The starting design was a 67-residue minibinder that laid its first helix across the bacterial thiosulfate sulfurtransferase GlpE, on a surface made largely of loops.

Target sequence: MAKNHSPRFLEIVNSAKSRVPECTVQDVKSRRDKGEEFILIDVREDKEFNKGRIPGAIHLGKGIIERDVEQLVPDTSTLLILYCGGGFRSALAADNLQTMGYTNVISMDGGFSGWKSADYEIETE

Starting binder sequence: NQFHYNPNMTERQRKLLTALLIAEQRRKYYLRRARRRGDRRAVRRVKRKYGRRIARLERELARAMAQ

Predicted complex (target, then binder):
Amino acid sequence: MAKNHSPRFLEIVNSAKSRVPECTVQDVKSRRDKGEEFILIDVREDKEFNKGRIPGAIHLGKGIIERDVEQLVPDTSTLLILYCGGGFRSALAADNLQTMGYTNVISMDGGFSGWKSADYEIETE
Amino acid sequence: NQFHYNPNMTERQRKLLTALLIAEQRRKYYLRRARRRGDRRAVRRVKRKYGRRIARLERELARAMAQ
């Protein structure tokens, strides 16, 4: 079930989702198993990332990703898959990256919660 | 590495720099993972594979920056 989100938040998330392609946690797992090249970005807060993350994810919090992404990923055609806890924050971030000229940005629906529910490998340290 | 994003980079320079940054991130990730497992053979393989890849990308980027 979706978390209880405020109606105004849901409005902008749903708007962003209408412009942003999404994928499933299973699709990301499949791409990794096939050795496909892409950058996986965790847009959650520091404390969330430090407690556990998808192995190999780069951390660029939603609050700073627009400021910092070009310094890390100067090629705007690079396949970026963004995730957060459930797929809402990442949809907002992906929408902004598309506005900045990133042409290959996908939000992973289900987020880290969905990844864990699928019993896929996570990294804690 | 000695290369940094700047807004005047060409498309080719940007692609090479992105590939270099990704290769460096992948090296760091796979080294950490191999070390946690105590897999000394994997550590050596990662160092060799990514060492060669990073060196190649650095040379290619240096050439692209000189043009």
């Amino acid at each position: 079930m979706a978390k209880n989100h405020s109606p105004r938040f849901l409005e902008i998330v749903n708007s962003a989702k209408s412009r942003v392609p999404e994928c499933t946690v299973q699709d990301v797992k499949s791409r990794r198993d096939k050795g496909e090249e892409f950058i996986l970005i965790d847009v959650r807060e520091d404390k969330e990332f430090n407690k556990g993350r998808i192995p190999g994810a780069i951390h660029l919090g939603k609050g700073i990703i627009e400021r910092d992404v070009e310094q890390l990923v100067p090629d705007t055609s690079t396949l970026l898959i963004l995730y957060c806890g459930g797929g809402f924050r990442s949809a907002l971030a992906a929408d902004n990256l598309q506005t900045m000229g990133y042409t290959n940005v996908i939000s992973m629906d289900g987020g880290f919660s969905g990844w864990k529910s699928a019993d896929y490998e996570i990294e804690t340290e | 590495n000695q290369f940094h994003y700047n807004p005047n980079m060409t498309e080719r320079q940007r692609k090479l720099l992105t590939a270099l940054l990704i290769a460096e991130q992948r090296r760091k990730y796979y080294l950490r993972r191999a070390r946690r497992r105590g897999d000394r053979r994997a550590v050596r393989r990662v160092k060799r594979k990514y060492g060669r890849r990073i060196a190649r990308l650095e040379r290619e980027l240096a050439r692209a920056m000189a043009q």

At one end of the interface, the binder's Tyr5, Arg14, Lys15, Leu17 and Thr18 gathered around the target stretch from Glu70 to Ser77. In the middle, binder Leu21, Ile22 and Gln25 rested on target Leu72, Ile39 and Ile58, respectively. Farther along, binder Arg26 and Tyr29 met two target loops, and a run of arginines paired with glutamates near the target's C-terminus.

All structures and outcomes here were computed rather than measured, with each effect judged by comparing predicted interfaces. Each mutant was made from the best design so far, called the template, and compared with it.

Changing threonine 18 to methionine, in the first helix, made predicted binding far weaker. The threonine had nestled against target Val73, Pro74 and Asp75 and hydrogen-bonded to the Asp75 backbone. The mutant could not be placed reliably on the target, so its contacts were unknown. Methionine is longer and has no hydroxyl, which suggested both crowding and a lost hydrogen bond.

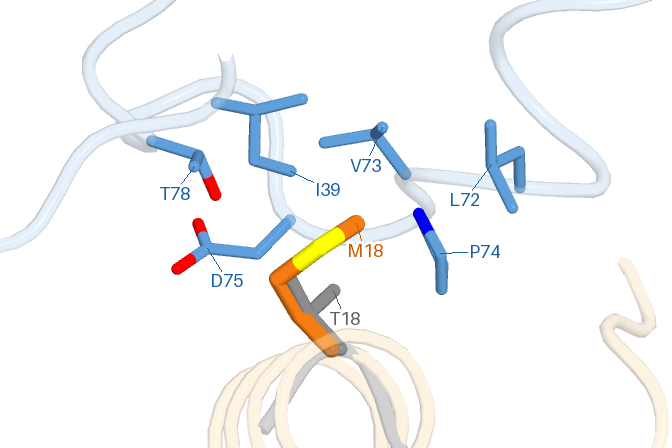
Threonine 18 (gray) to methionine (orange), with the mutant laid onto the template's pose, beside target residues (blue) including Val73, Pro74 and Asp75. Dashes in these pictures mark polar contacts in a single prediction; the text goes by what most predictions agree on, which may be fewer bonds.

With lysine 15 to arginine, a turn earlier in the helix, predicted binding was essentially unchanged. Lysine had made a salt bridge with target Asp75 and a hydrogen bond to Ser77, whereas arginine only grazed Asp75. Those polar contacts apparently contributed little overall, and the template kept its lysine.

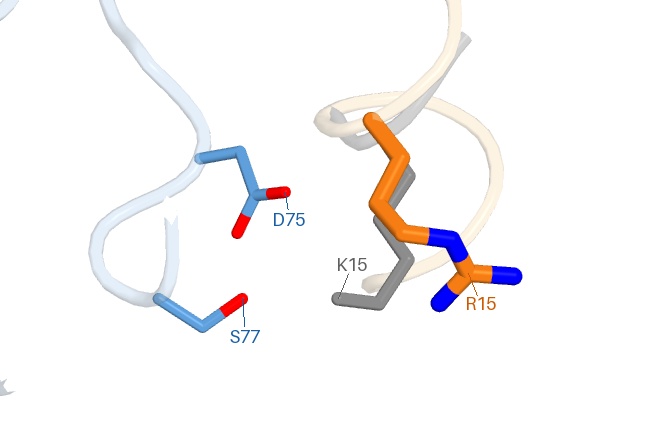
Lysine 15 to arginine, with target Asp75 and Ser77.

The mutant carrying threonine 18 to glutamine was expected to be a much weaker binder. No dependable arrangement of the complex emerged. Glutamine can donate a hydrogen bond, as threonine had to the target's Asp75 backbone, but its polar group sits much farther from the helix. Polarity alone therefore seemed insufficient here.

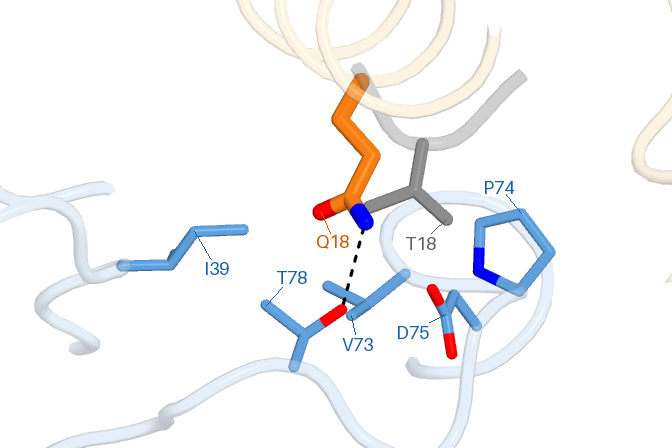
Threonine 18 to glutamine, near target Val73, Pro74, Asp75 and Thr78.

Substituting glutamine 25 to aspartate, midway along the helix, sharply weakened predicted binding. Glutamine had leaned on target Ile58, while the mutant's position on the target was uncertain. A likely reason was the cost of stripping water from a short, charged side chain beside a hydrophobic residue.

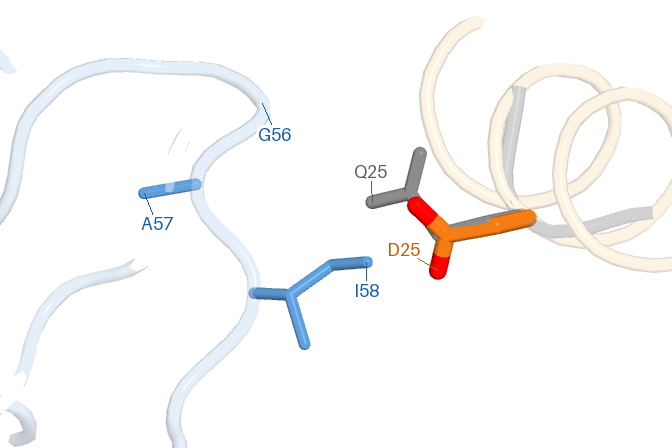
Glutamine 25 to aspartate, laid onto the template's pose, with target Gly56, Ala57 and Ile58.

Threonine 18 to leucine gave far weaker predicted binding. Threonine's close fit against target Val73, Pro74 and Asp75 gave way to a complex that could not be modelled with confidence. Flexible, polar and branched hydrophobic replacements had now fared alike, and all were larger than threonine. That pointed to limited room, although size could not be separated from loss of the hydroxyl.

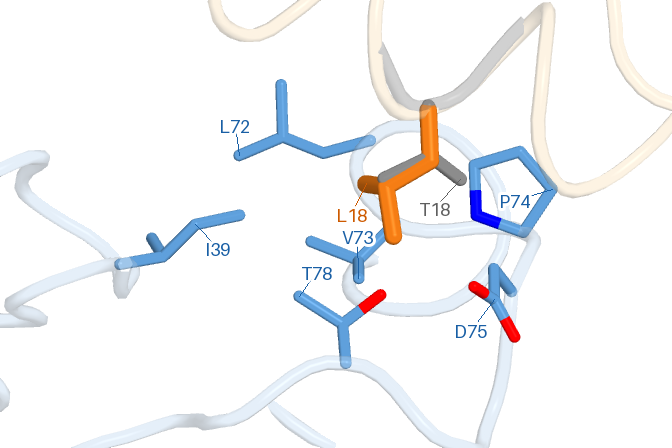
Threonine 18 to leucine, laid onto the template's pose, with target Ile39, Val73, Pro74 and Asp75.

Changing arginine 26 to tryptophan made predicted binding far stronger. From the middle of the helix, arginine had offered only a hydrogen bond to the backbone of target Phe38. Tryptophan kept such a bond and also lay against target Arg32, Glu37 and Phe38. Its indole combines an NH donor with a broad, rigid face, which plausibly let it satisfy the backbone while covering the surrounding side chains.

Contacts shifted elsewhere too: binder Tyr29 reached target Arg32, binder Thr18 traded target Pro74 for Thr78, and binder Arg33 lost its salt bridge to target Glu121. This mutant became the template.

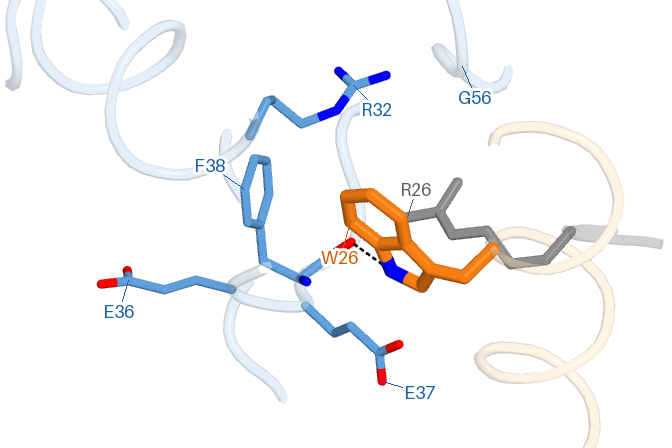
Arginine 26 to tryptophan, with target Arg32, Glu37 and Phe38.

On that background, glutamine 25 to isoleucine was expected to give a stronger binder. In the Trp26 template, glutamine had touched target Ile58 and hydrogen-bonded to the Gly56 backbone. Isoleucine gave up the bond but contacted both Ile39 and Ile58. A compact, branched side chain seemed to suit these hydrophobic strand residues better than a flexible amide. Ile25 was carried forward with Trp26.

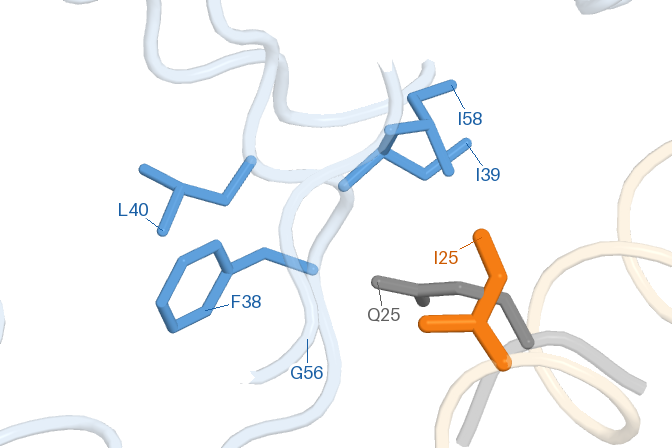
Glutamine 25 to isoleucine, with target Ile39, Gly56 and Ile58.

Predicted binding held steady on changing the binder's arginine 32 to asparagine, late in the first helix. Arginine's packing and salt bridge with target Glu123 were replaced by a hydrogen bond to the same residue. A neutral polar partner was apparently enough, perhaps because other arginines kept this end of the helix positive. The substitution was not kept.

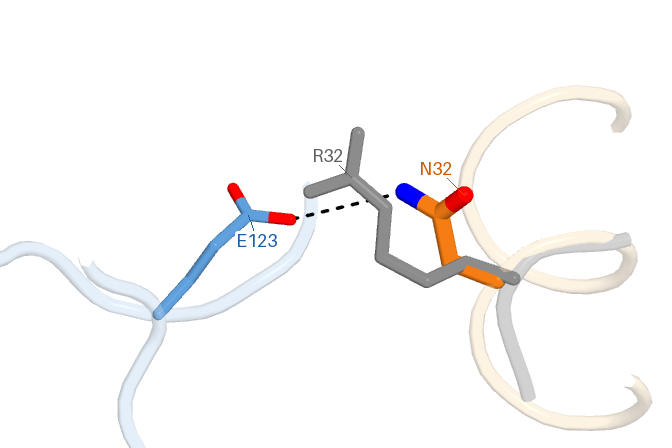
Binder arginine 32 to asparagine, with target Glu123.

Arginine 14 to valine, early in the helix, made no appreciable difference to predicted binding. Arginine had formed a salt bridge with target Glu70 and both touched Pro74 and hydrogen-bonded to its backbone. Valine simply sat against Pro74 and Asp75, while binder Tyr5 gained a backbone hydrogen bond to target Gln71. Gains and losses may have cancelled, and Arg14 stayed.

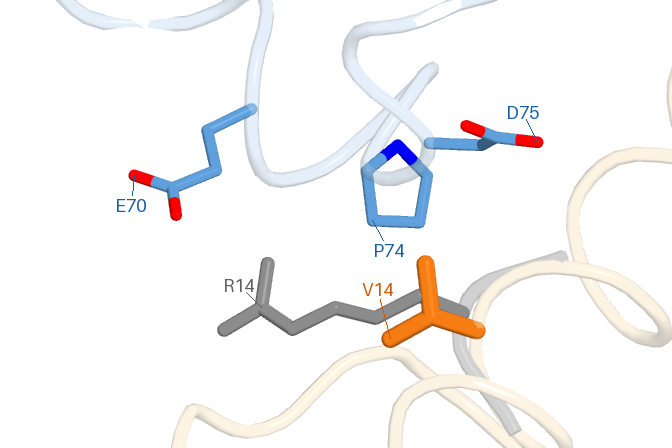
Arginine 14 to valine, with target Glu70, Pro74 and Asp75.

The isoleucine 25 to threonine mutant was expected to bind about as well as the template. Threonine retained target Ile58 but lost Ile39, while binder Leu21 picked up target Ile58 and binder Tyr29 reached target Gly56. Touching Ile39 from this position thus looked optional. Threonine and isoleucine are both uncharged and branched at the beta carbon, which may have mattered more than hydrophobicity alone. The template retained Ile25.

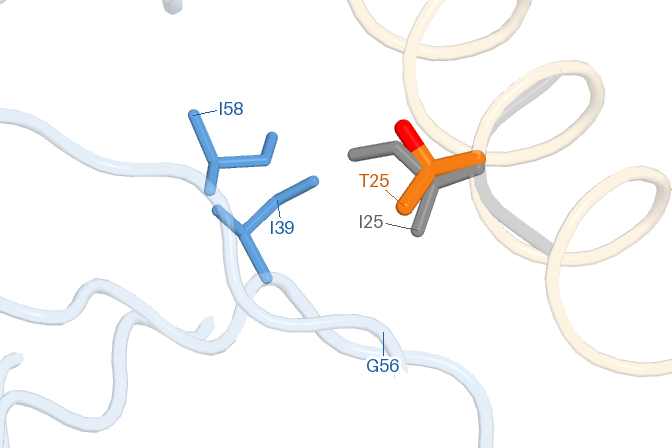
Isoleucine 25 to threonine, with target Ile39, Gly56 and Ile58.

A turn farther along, tyrosine 29 to valine left predicted binding about the same. The ring had rested on target Arg32 and Pro55, whereas valine only brushed those residues and Gly56. Nearby, binder Arg32 switched its salt bridge from target Glu123 to Glu121, and binder Arg33 came close to the like-charged target Arg32. The contacts did not clearly explain why losing the ring cost so little. Tyr29 remained.

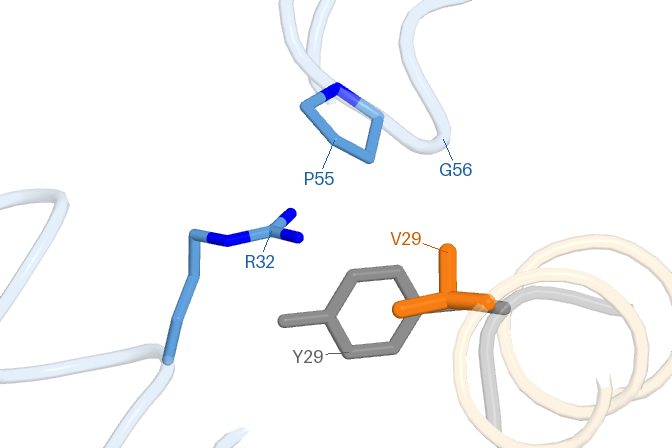
Tyrosine 29 to valine, with target Arg32, Pro55 and Gly56.

Lysine 15 to arginine, now made alongside Ile25 and Trp26, was again neutral for predicted binding. Arginine lay against target Asp75 but made neither lysine's salt bridge nor its hydrogen bond to Ser77. The same result on two templates strengthened the inference that those bonds were dispensable, and the template did not change.

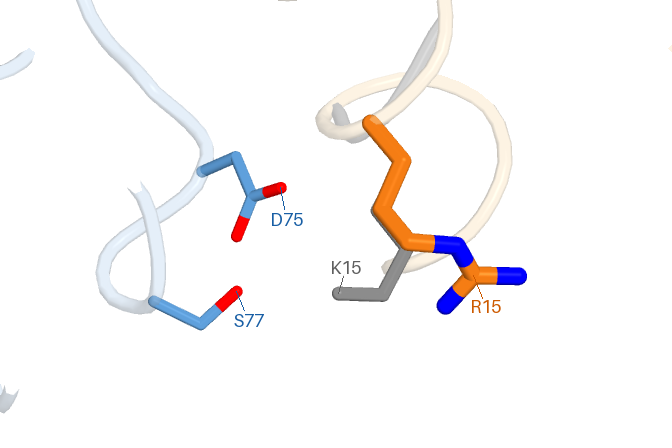
Lysine 15 to arginine, beside target Asp75 and Ser77.

In the binder's N-terminal loop, tyrosine 5 to glutamate weakened predicted binding. Tyrosine had covered target Glu70, Gln71 and Pro74 and hydrogen-bonded to Glu70, but glutamate found no lasting partner. Although binder Met9 gained contact with Pro74, binder Arg14 and Lys15 lost their hydrogen bonds to the target. Removing the ring, introducing a negative charge near Glu70, or both probably loosened this end of the interface. Tyr5 was kept.

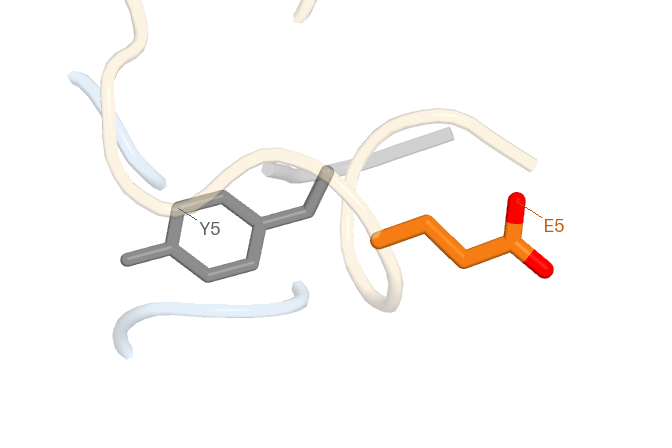
Tyrosine 5 to glutamate, with the template laid onto the mutant's pose and no target residue near enough to draw.

Arginine 12 to glutamate, near the start of the first helix, had no evident effect on predicted binding. Neither side chain engaged the target consistently, which probably explained why even a charge reversal was tolerated. It was not carried forward.

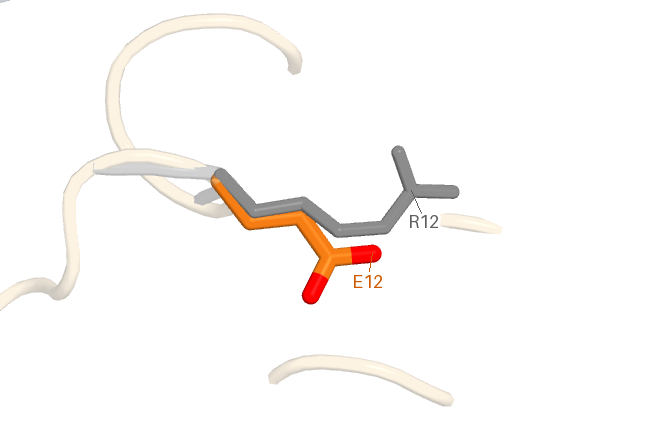
Arginine 12 to glutamate, with no target residue near enough to draw.

With leucine 17 to phenylalanine, the design was expected to be an equally good binder. Both side chains reached from the helix to target Pro74, and the larger ring found no new partner, while binder Leu21 lost touch with target Ile39. Leucine apparently covered the proline well enough, and it stayed.

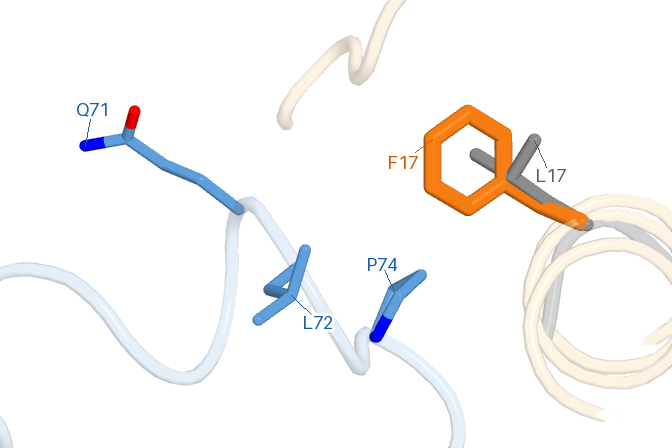
Leucine 17 to phenylalanine, with target Gln71, Leu72 and Pro74.

Changing lysine 15 to histidine left predicted binding level with the template's. Histidine hydrogen-bonded to target Asp75 in place of lysine's packing, salt bridge and bond to Ser77. Since histidine is mostly uncharged at neutral pH, a full positive charge seemed unnecessary here. Lys15 was retained.

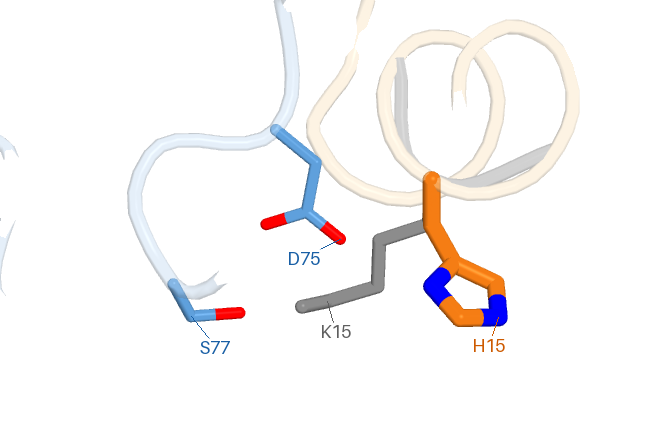
Lysine 15 to histidine, with target Asp75 and Ser77.

The best design overall combined arginine 26 to tryptophan with glutamine 25 to isoleucine. It had a confidently modelled interface and was expected to be a far stronger binder than the starting design. Its second helix also took part, with Tyr50 hydrogen-bonding to target Glu37 and Arg53 forming a salt bridge with the same residue.

Final binder sequence: NQFHYNPNMTERQRKLLTALLIAEIWRKYYLRRARRRGDRRAVRRVKRKYGRRIARLERELARAMAQ

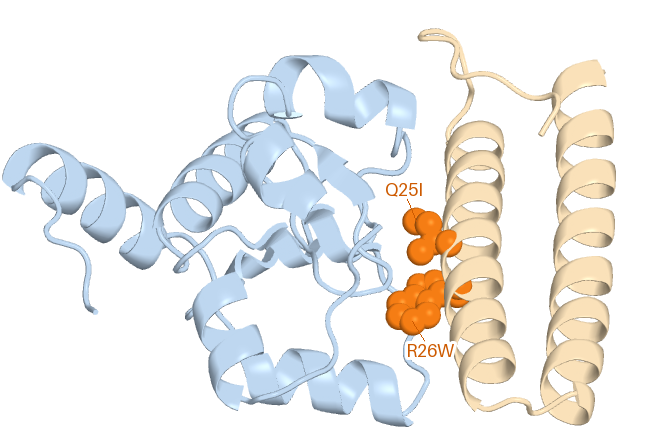
The whole final complex, with the target pale blue, the binder pale orange, and binder Ile25 and Trp26 as orange spheres.

Taken together, the predictions favored a helix anchored at binder positions 18, 25 and 26, with support from loop position 5. They preferred tryptophan at 26, pairing a hydrogen bond to the target's Phe38 backbone with broad packing, and an uncharged, beta-branched residue at 25 against target Ile58. They also favored keeping the small Thr18 bonded to the target's Asp75 backbone, and Tyr5 over target Glu70, Gln71 and Pro74.

Binder positions 12, 14, 15, 17, 29 and 32 each tolerated the substitutions tried, even where a salt bridge was lost, but offered no gain. The choices to avoid, according to the predictions, were larger side chains at 18 and acidic ones at 5 or 25.